Side-chain replacements in a nanobody designed against the toxin HigB-1

The target was the toxin HigB-1 from Pseudomonadota: MAIQSFSCPDTEELFTTGKNARFANIRDVAIRKLTQLDAAPTVVFMKMPPGNDLKFYDGAWHVRIKQQWRLIFKWGDAGPYDVRIDDPH

The starting nanobody, numbered sequentially along its chain, was: QVQLVESGGGSVQAGGSLRLSCAASGSISNILEMGWFRQAPGKEREGVAALNPRTGRTYYANSVKGRFTVSLDNAKNTVYLQMNSLKPEDTALYYCAAFELLRGGGDLGLAKEYWGQGTQVTVSA

Predicted structure:
Amino acid sequence: MAIQSFSCPDTEELFTTGKNARFANIRDVAIRKLTQLDAAPTVVFMKMPPGNDLKFYDGAWHVRIKQQWRLIFKWGDAGPYDVRIDDPH
Amino acid sequence: QVQLVESGGGSVQAGGSLRLSCAASGSISNILEMGWFRQAPGKEREGVAALNPRTGRTYYANSVKGRFTVSLDNAKNTVYLQMNSLKPEDTALYYCAAFELLRGGGDLGLAKEYWGQGTQVTVSA
Repeated sequence: MAIQSFSCPDTEELFTTGKNARFANIRDVAIRKLTQLDAAPTVVFMKMPPGNDLKFYDGAWHVRIKQQWRLIFKWGDAGPYDVRIDDPH
Repeated sequence: QVQLVESGGGSVQAGGSLRLSCAASGSISNILEMGWFRQAPGKEREGVAALNPRTGRTYYANSVKGRFTVSLDNAKNTVYLQMNSLKPEDTALYYCAAFELLRGGGDLGLAKEYWGQGTQVTVSA
């Protein structure tokens, strides 16, 4: 399902333009995970590949991008929302 | 506890059809979603199709929409994947999966997952 909203302007810029200075070192992987999320019809499609390490905690879904970086989102009836990339350390 | 056994894989020419079966032993009453994933040679495993056993709602990857149909026979606890208009790109090891969520949220996310051993589908040009 299409991404309904972002809670992070840098994440929205990366997804819509393909570029963002904050995420330059993780750009290709981050875009790939965002593209998967945008196309996923249900959250369980994010269970694979195993490197996604899909988890739900602190009120949101977490998908591993690279090292400490996580794709964080909520899932409603219309699909993923409040999407952001963050280092939650 | 749920065990999943796939069958129905094989070789077929492009444009052909196959039907995969996934027999579930044990109760599926707590399963949120179950369905099919696949892994092509040299690629990562990806979602293909899923359904919610309680509501009957179905979900499809964009690459298989209109060609594949997932369904459930509640009496047999068996999930099917009808694959039509097959392409060489559909060649993969197909896995049945089931995902159990506990009510109440918290850290329970996809706390329990069950996987079959996989069945090979090969589509020749």

Every structure and effect on binding reported here was computed rather than measured.

(1) The first design carried E113D in CDR3 of the binder, where the glutamate had formed a salt bridge with K47, a helical residue of the target. The replacement was predicted to stabilize the complex greatly, and this design became the parent. D113 lay against K47, although without a salt bridge in this model. The contacts did not explain the gain, but the shorter acid may have fitted better beside the lysine.

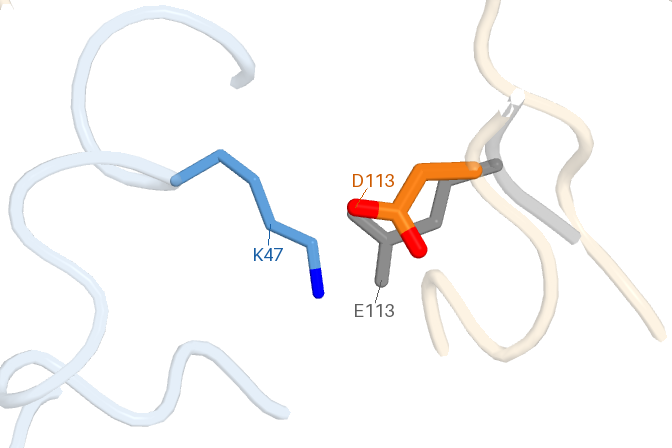
E113D beside target K47, with the old side chain in gray, the new one in orange and the target residue in blue. Here and below, any dashes link polar atoms that lie close in one sampled model; only those that persist from model to model count as bonds in the text.

(2) Y59D replaced a CDR2 tyrosine that rested on the target loop residues P41 and T42. According to the model, it probably lowered affinity, and the parent was kept. D59 still touched both residues, but a small, charged side chain presumably covered the proline ring and threonine methyl group less well than an aromatic ring had.

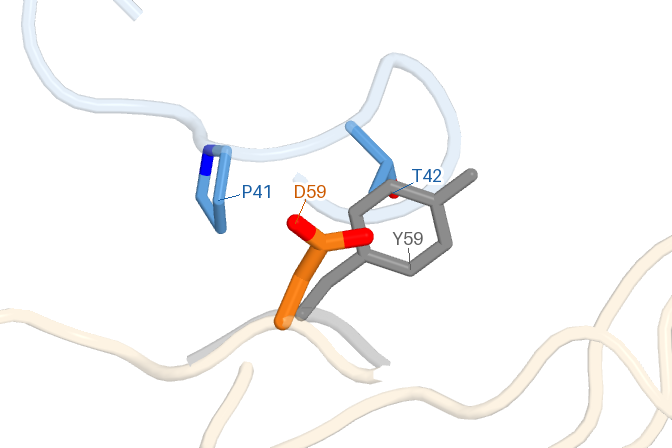
Y59D with target residues P41 and T42.

(3) A111V altered a CDR3 alanine that had no consistent contact with the target. The replacement was expected to give a stronger binder and was carried forward. V111 formed a hydrogen bond to target K47 through its backbone and packed against target K47, L54 and W61, while binder L108 gained contact with target K55. The added methyl groups probably filled a nonpolar space bordered by the leucine, the tryptophan and the aliphatic part of K47.

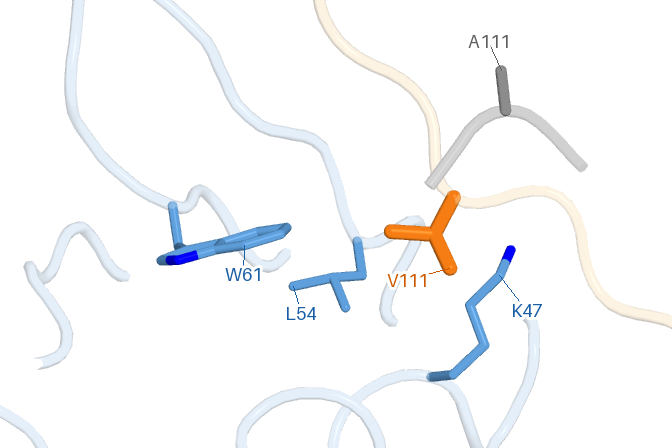
A111V with target residues K47, L54 and W61.

(4) D113E restored the original glutamate in place of an aspartate that, in this parent, both touched target K47 and formed a salt bridge with it. The computed outcome was a much less stable complex, so D113 stayed. E113 remained against K47 but lost the salt bridge. Since both acids carry the same charge, and each had formed that bridge in some model, side-chain length seemed the likelier cause.

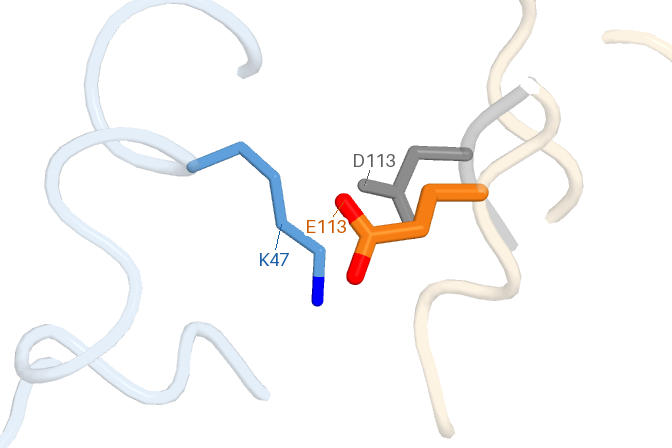
D113E with target residue K47.

(5) R57K and G109I were introduced together. R57, in CDR2, had only grazed target M1 and D77, whereas G109, in CDR3, shared a main-chain hydrogen bond with the target strand residue F56. The model indicated that the pair probably raised affinity, and both entered the parent. K57 made no lasting target contact, while I109 kept the hydrogen bond and added packing against F56. Elsewhere, binder F37 met target F45, and binder D107 gained a hydrogen bond to the backbone of target D58. Nonpolar cover for F56 was a plausible contribution, but neither replacement was tested alone.

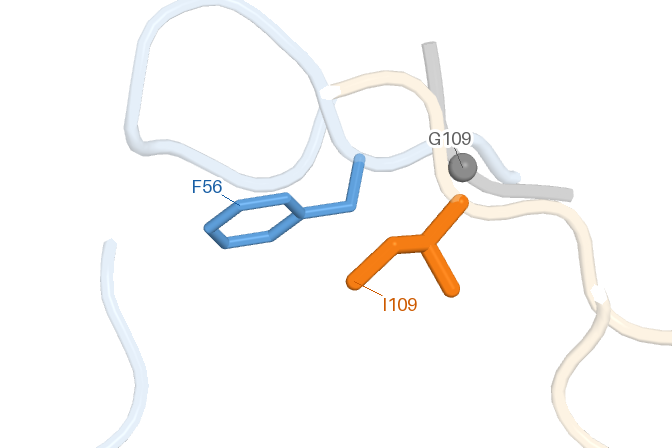
G109I with target residue F56.

(6) This design combined E33L in CDR1 with L108F in CDR3. E33 had hydrogen-bonded to target T42 and lain against T42 and V44, and L108 had touched target K55 and Y57. Swapping in both was predicted to leave a much weaker binder, and neither was kept. L33 preserved the packing but could not supply the hydrogen bond, and F108 touched Y57 without reaching K55. Either loss, or both, could have been responsible.

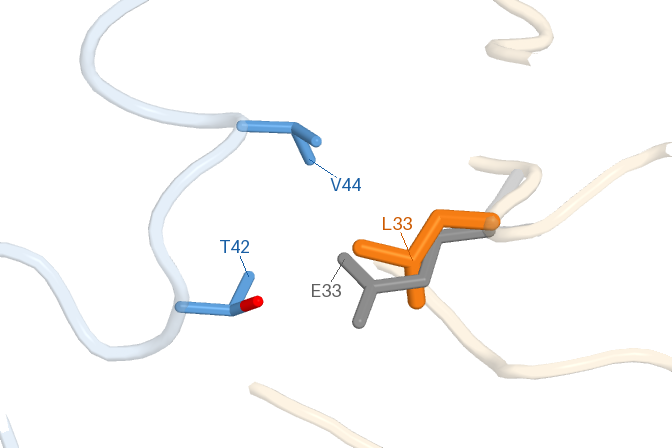
E33L with target residues T42 and V44.

(7) V111T put a hydroxyl in place of a methyl group on the binder valine, which in the current parent packed against target K47 and W61 and hydrogen-bonded to K47 through its backbone. The modelled complex was strongly destabilized, and the parent stood. T111 touched and hydrogen-bonded to K47 but no longer met W61. Binder F37 also lost target F45, and binder D113 lost K47. Because threonine and valine are similar in shape, the result suggested that this site disfavored polarity.

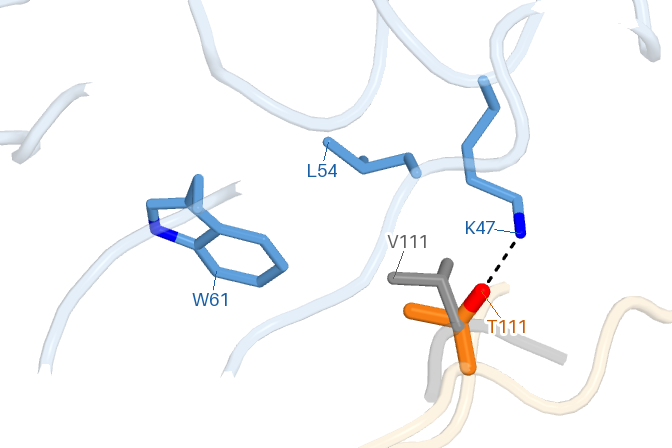
V111T with target residues K47, L54 and W61.

(8) V111A trimmed the same valine, lying against target K47 and W61, back to the starting alanine. By the calculation, affinity probably fell, and valine was retained. A111 kept the backbone hydrogen bond and the contact with K47 but did not reach W61. This implied that the hydrogen bond alone did not account for the advantage of valine, and that nonpolar contact with the tryptophan contributed.

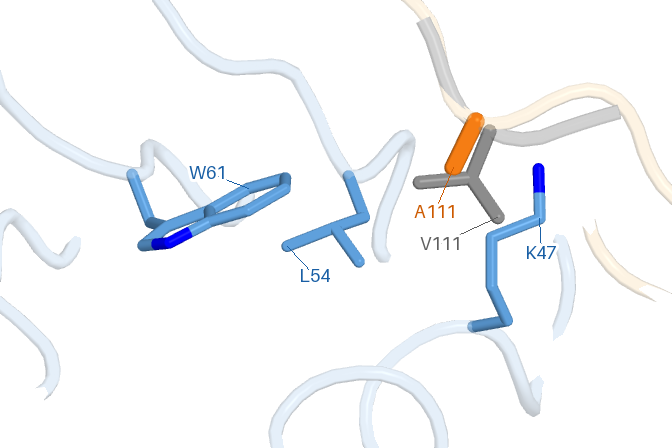
V111A with target residues K47, L54 and W61.

(9) Y59L exchanged the CDR2 tyrosine on target P41 and T42 for an aliphatic residue. A far weaker binder was predicted, and the design was set aside. L59 touched the same residues, and binder A50 gained contact with target F45, so the contacts alone did not explain the drop. With both aspartate and leucine disfavored, the position appeared to need something more specific than hydrophobicity, perhaps a flat ring against the proline.

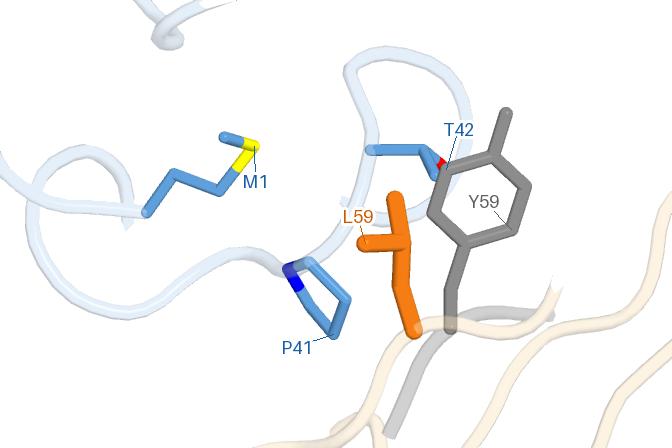
Y59L with target residues M1, P41 and T42.

(10) V111Y placed an aromatic side chain where the CDR3 valine met target K47 and W61. The predicted effect was to destabilize the complex, and the parent was unchanged. Y111 kept those contacts and the backbone hydrogen bond, and also reached target V43, V44 and L54. However, binder F37 parted from target F45, and binder L108 from target Y57. The bulky ring may have made its extra contacts at the expense of the fit elsewhere.

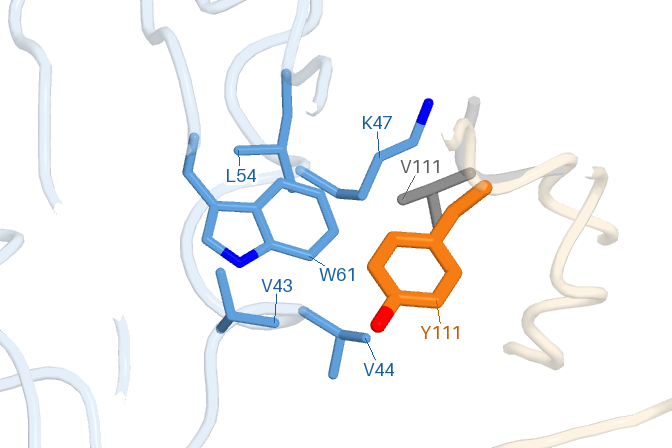
V111Y with target residues V43, V44, K47, L54 and W61.

(11) D107E lengthened a CDR3 aspartate that lay against target Y57 and hydrogen-bonded to the backbone of the target loop residues D58 and G59, close to the negative charge of D58. In the model, this probably did not alter affinity, and D107 was kept. E107 lost the packing and the hydrogen bonds while remaining near the like charge. Those interactions may therefore have been worth little overall, as is common for polar contacts that compete with water.

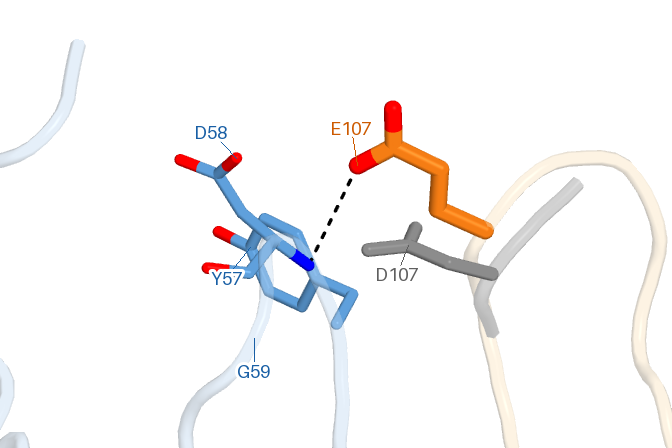
D107E with target residues Y57, D58 and G59.

(12) I109V shortened the CDR3 isoleucine that rested on target F56 and shared a main-chain hydrogen bond with it. The result was expected to be about as good a binder as the parent, which was retained. V109 preserved both interactions, suggesting that the additional carbon of isoleucine mattered little and that either branched, nonpolar residue suited the phenylalanine.

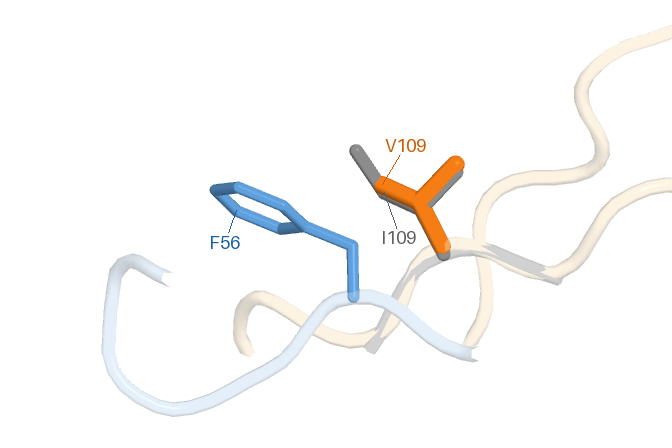
I109V with target residue F56.

(13) D113E was tried again, now in the parent containing K57 and I109, where binder D113 touched target K47 without a salt bridge. It was computed to destabilize the complex and was not adopted. E113 still touched K47. Target F45 gained contact with binder A50 but lost binder F37, and binder L108 left target Y57. The longer acid may have shifted how the binder sat, and the preference for aspartate did not appear to depend on a salt bridge.

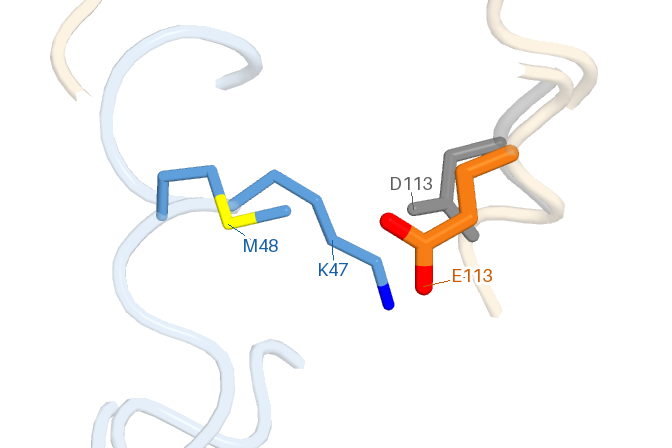
D113E with target residues K47 and M48.

(14) F99Y and L108S were combined in CDR3, where F99 had packed against target V44 and K47, and L108 against target K55 and Y57. The model suggested that together they lowered affinity sharply, and both were dropped. Y99 kept the contacts of the phenylalanine, but S108 only brushed target F56 and Y57. Binder D107 lost its contact with Y57 and its hydrogen bond to target D58, and binder F37 lost target F45. Removing the leucine may have loosened CDR3 from the target strand, although a cost from the new hydroxyl at position 99 could not be excluded.

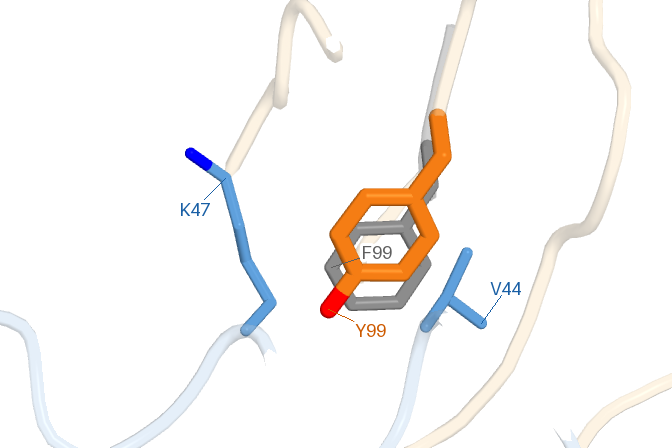
F99Y with target residues V44 and K47.

(15) D107Y replaced the binder aspartate that touched target Y57 and hydrogen-bonded to the backbone of target D58 and G59. Predicted binding was about as strong as before, and the parent remained. Y107 packed against Y57 and D58 and formed a main-chain hydrogen bond with D58, with no like charges left between them. Given the similar result for glutamate, this position seemed tolerant of quite different side chains.

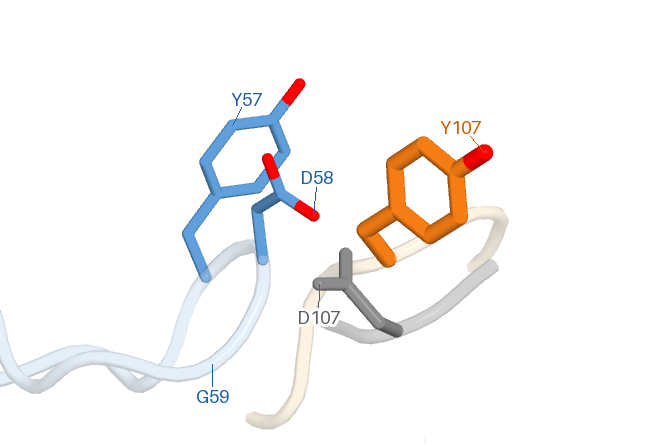
D107Y with target residues Y57, D58 and G59.

(16) V111D introduced a negative charge at the binder valine that lay against target K47 and W61. The predicted outcome was a large loss of complex stability, and valine stayed. Despite its opposite charge, D111 made only marginal contact with K47, and the backbone hydrogen bond and W61 contact disappeared. Binder D107 also lost its hydrogen bond and charge proximity to target D58, and binder L108 lost target Y57. A carboxylate was probably too costly to bury in this largely nonpolar site.

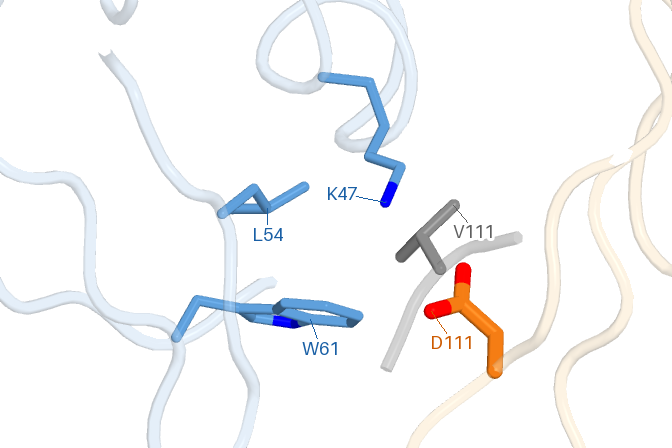
V111D with target residues K47, L54 and W61.

(17) F99Y was paired with D107P. Binder F99 had rested on target V44 and K47, while binder D107 had touched target Y57 and hydrogen-bonded to the backbone of D58 and G59. As modelled, the pair probably reduced affinity greatly, and it was not carried forward. Y99 retained its neighbors, P107 made the same kinds of contact as Y107 had, and binder F37 lost target F45. The poor showing of both designs containing F99Y cast suspicion on its hydroxyl, but it was never tested alone, and proline could also have strained CDR3.

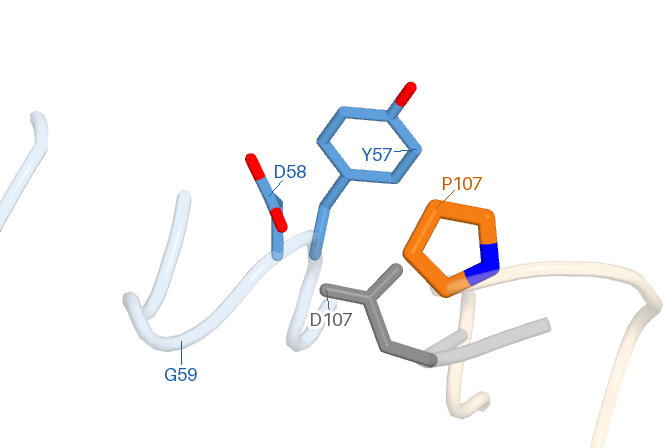
D107P with target residues Y57, D58 and G59.

The best design overall was design 5, which carried R57K, G109I, A111V and E113D. It was predicted to bind far better than the starting nanobody, and its interface was modelled with confidence.

Its sequence was: QVQLVESGGGSVQAGGSLRLSCAASGSISNILEMGWFRQAPGKEREGVAALNPRTGKTYYANSVKGRFTVSLDNAKNTVYLQMNSLKPEDTALYYCAAFELLRGGGDLILVKDYWGQGTQVTVSA

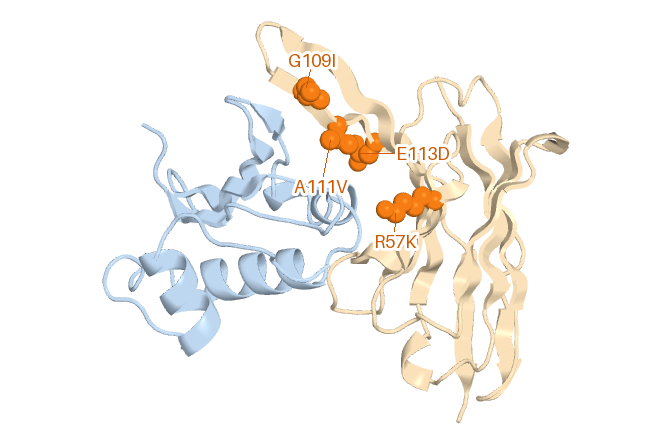
The whole final complex, with the target in pale blue, the binder in pale orange and the side chains that differ from the start as orange spheres.

Taken together, the predictions favored a binder whose CDR3 fitted closely around target K47 and W61 and along the strand from K55 to Y57. At binder position 111 they favored a compact, nonpolar valine, and at 113 aspartate over the longer glutamate. At 109, isoleucine and valine served about equally, each packing against target F56 while the main chains hydrogen-bonded. In CDR2, tyrosine was preferred at position 59, over target P41 and T42. Binder E33, F99 and L108 appeared worth keeping, as a hydrogen-bonding group, a nonpolar ring and an aliphatic side chain respectively, although they were changed only in pairs. The binder framework residues F37, E44, R45 and W115 together covered target F45, M48 and P49 and were not varied.

The predictions disfavored polar, charged, smaller or much bulkier side chains at binder position 111, glutamate at 113, and aspartate or leucine at 59. Position 107 accepted glutamate or tyrosine without predicted benefit. Overall, they favored matching side-chain size and polarity to each site over simply adding contacts or placing an acid near target K47.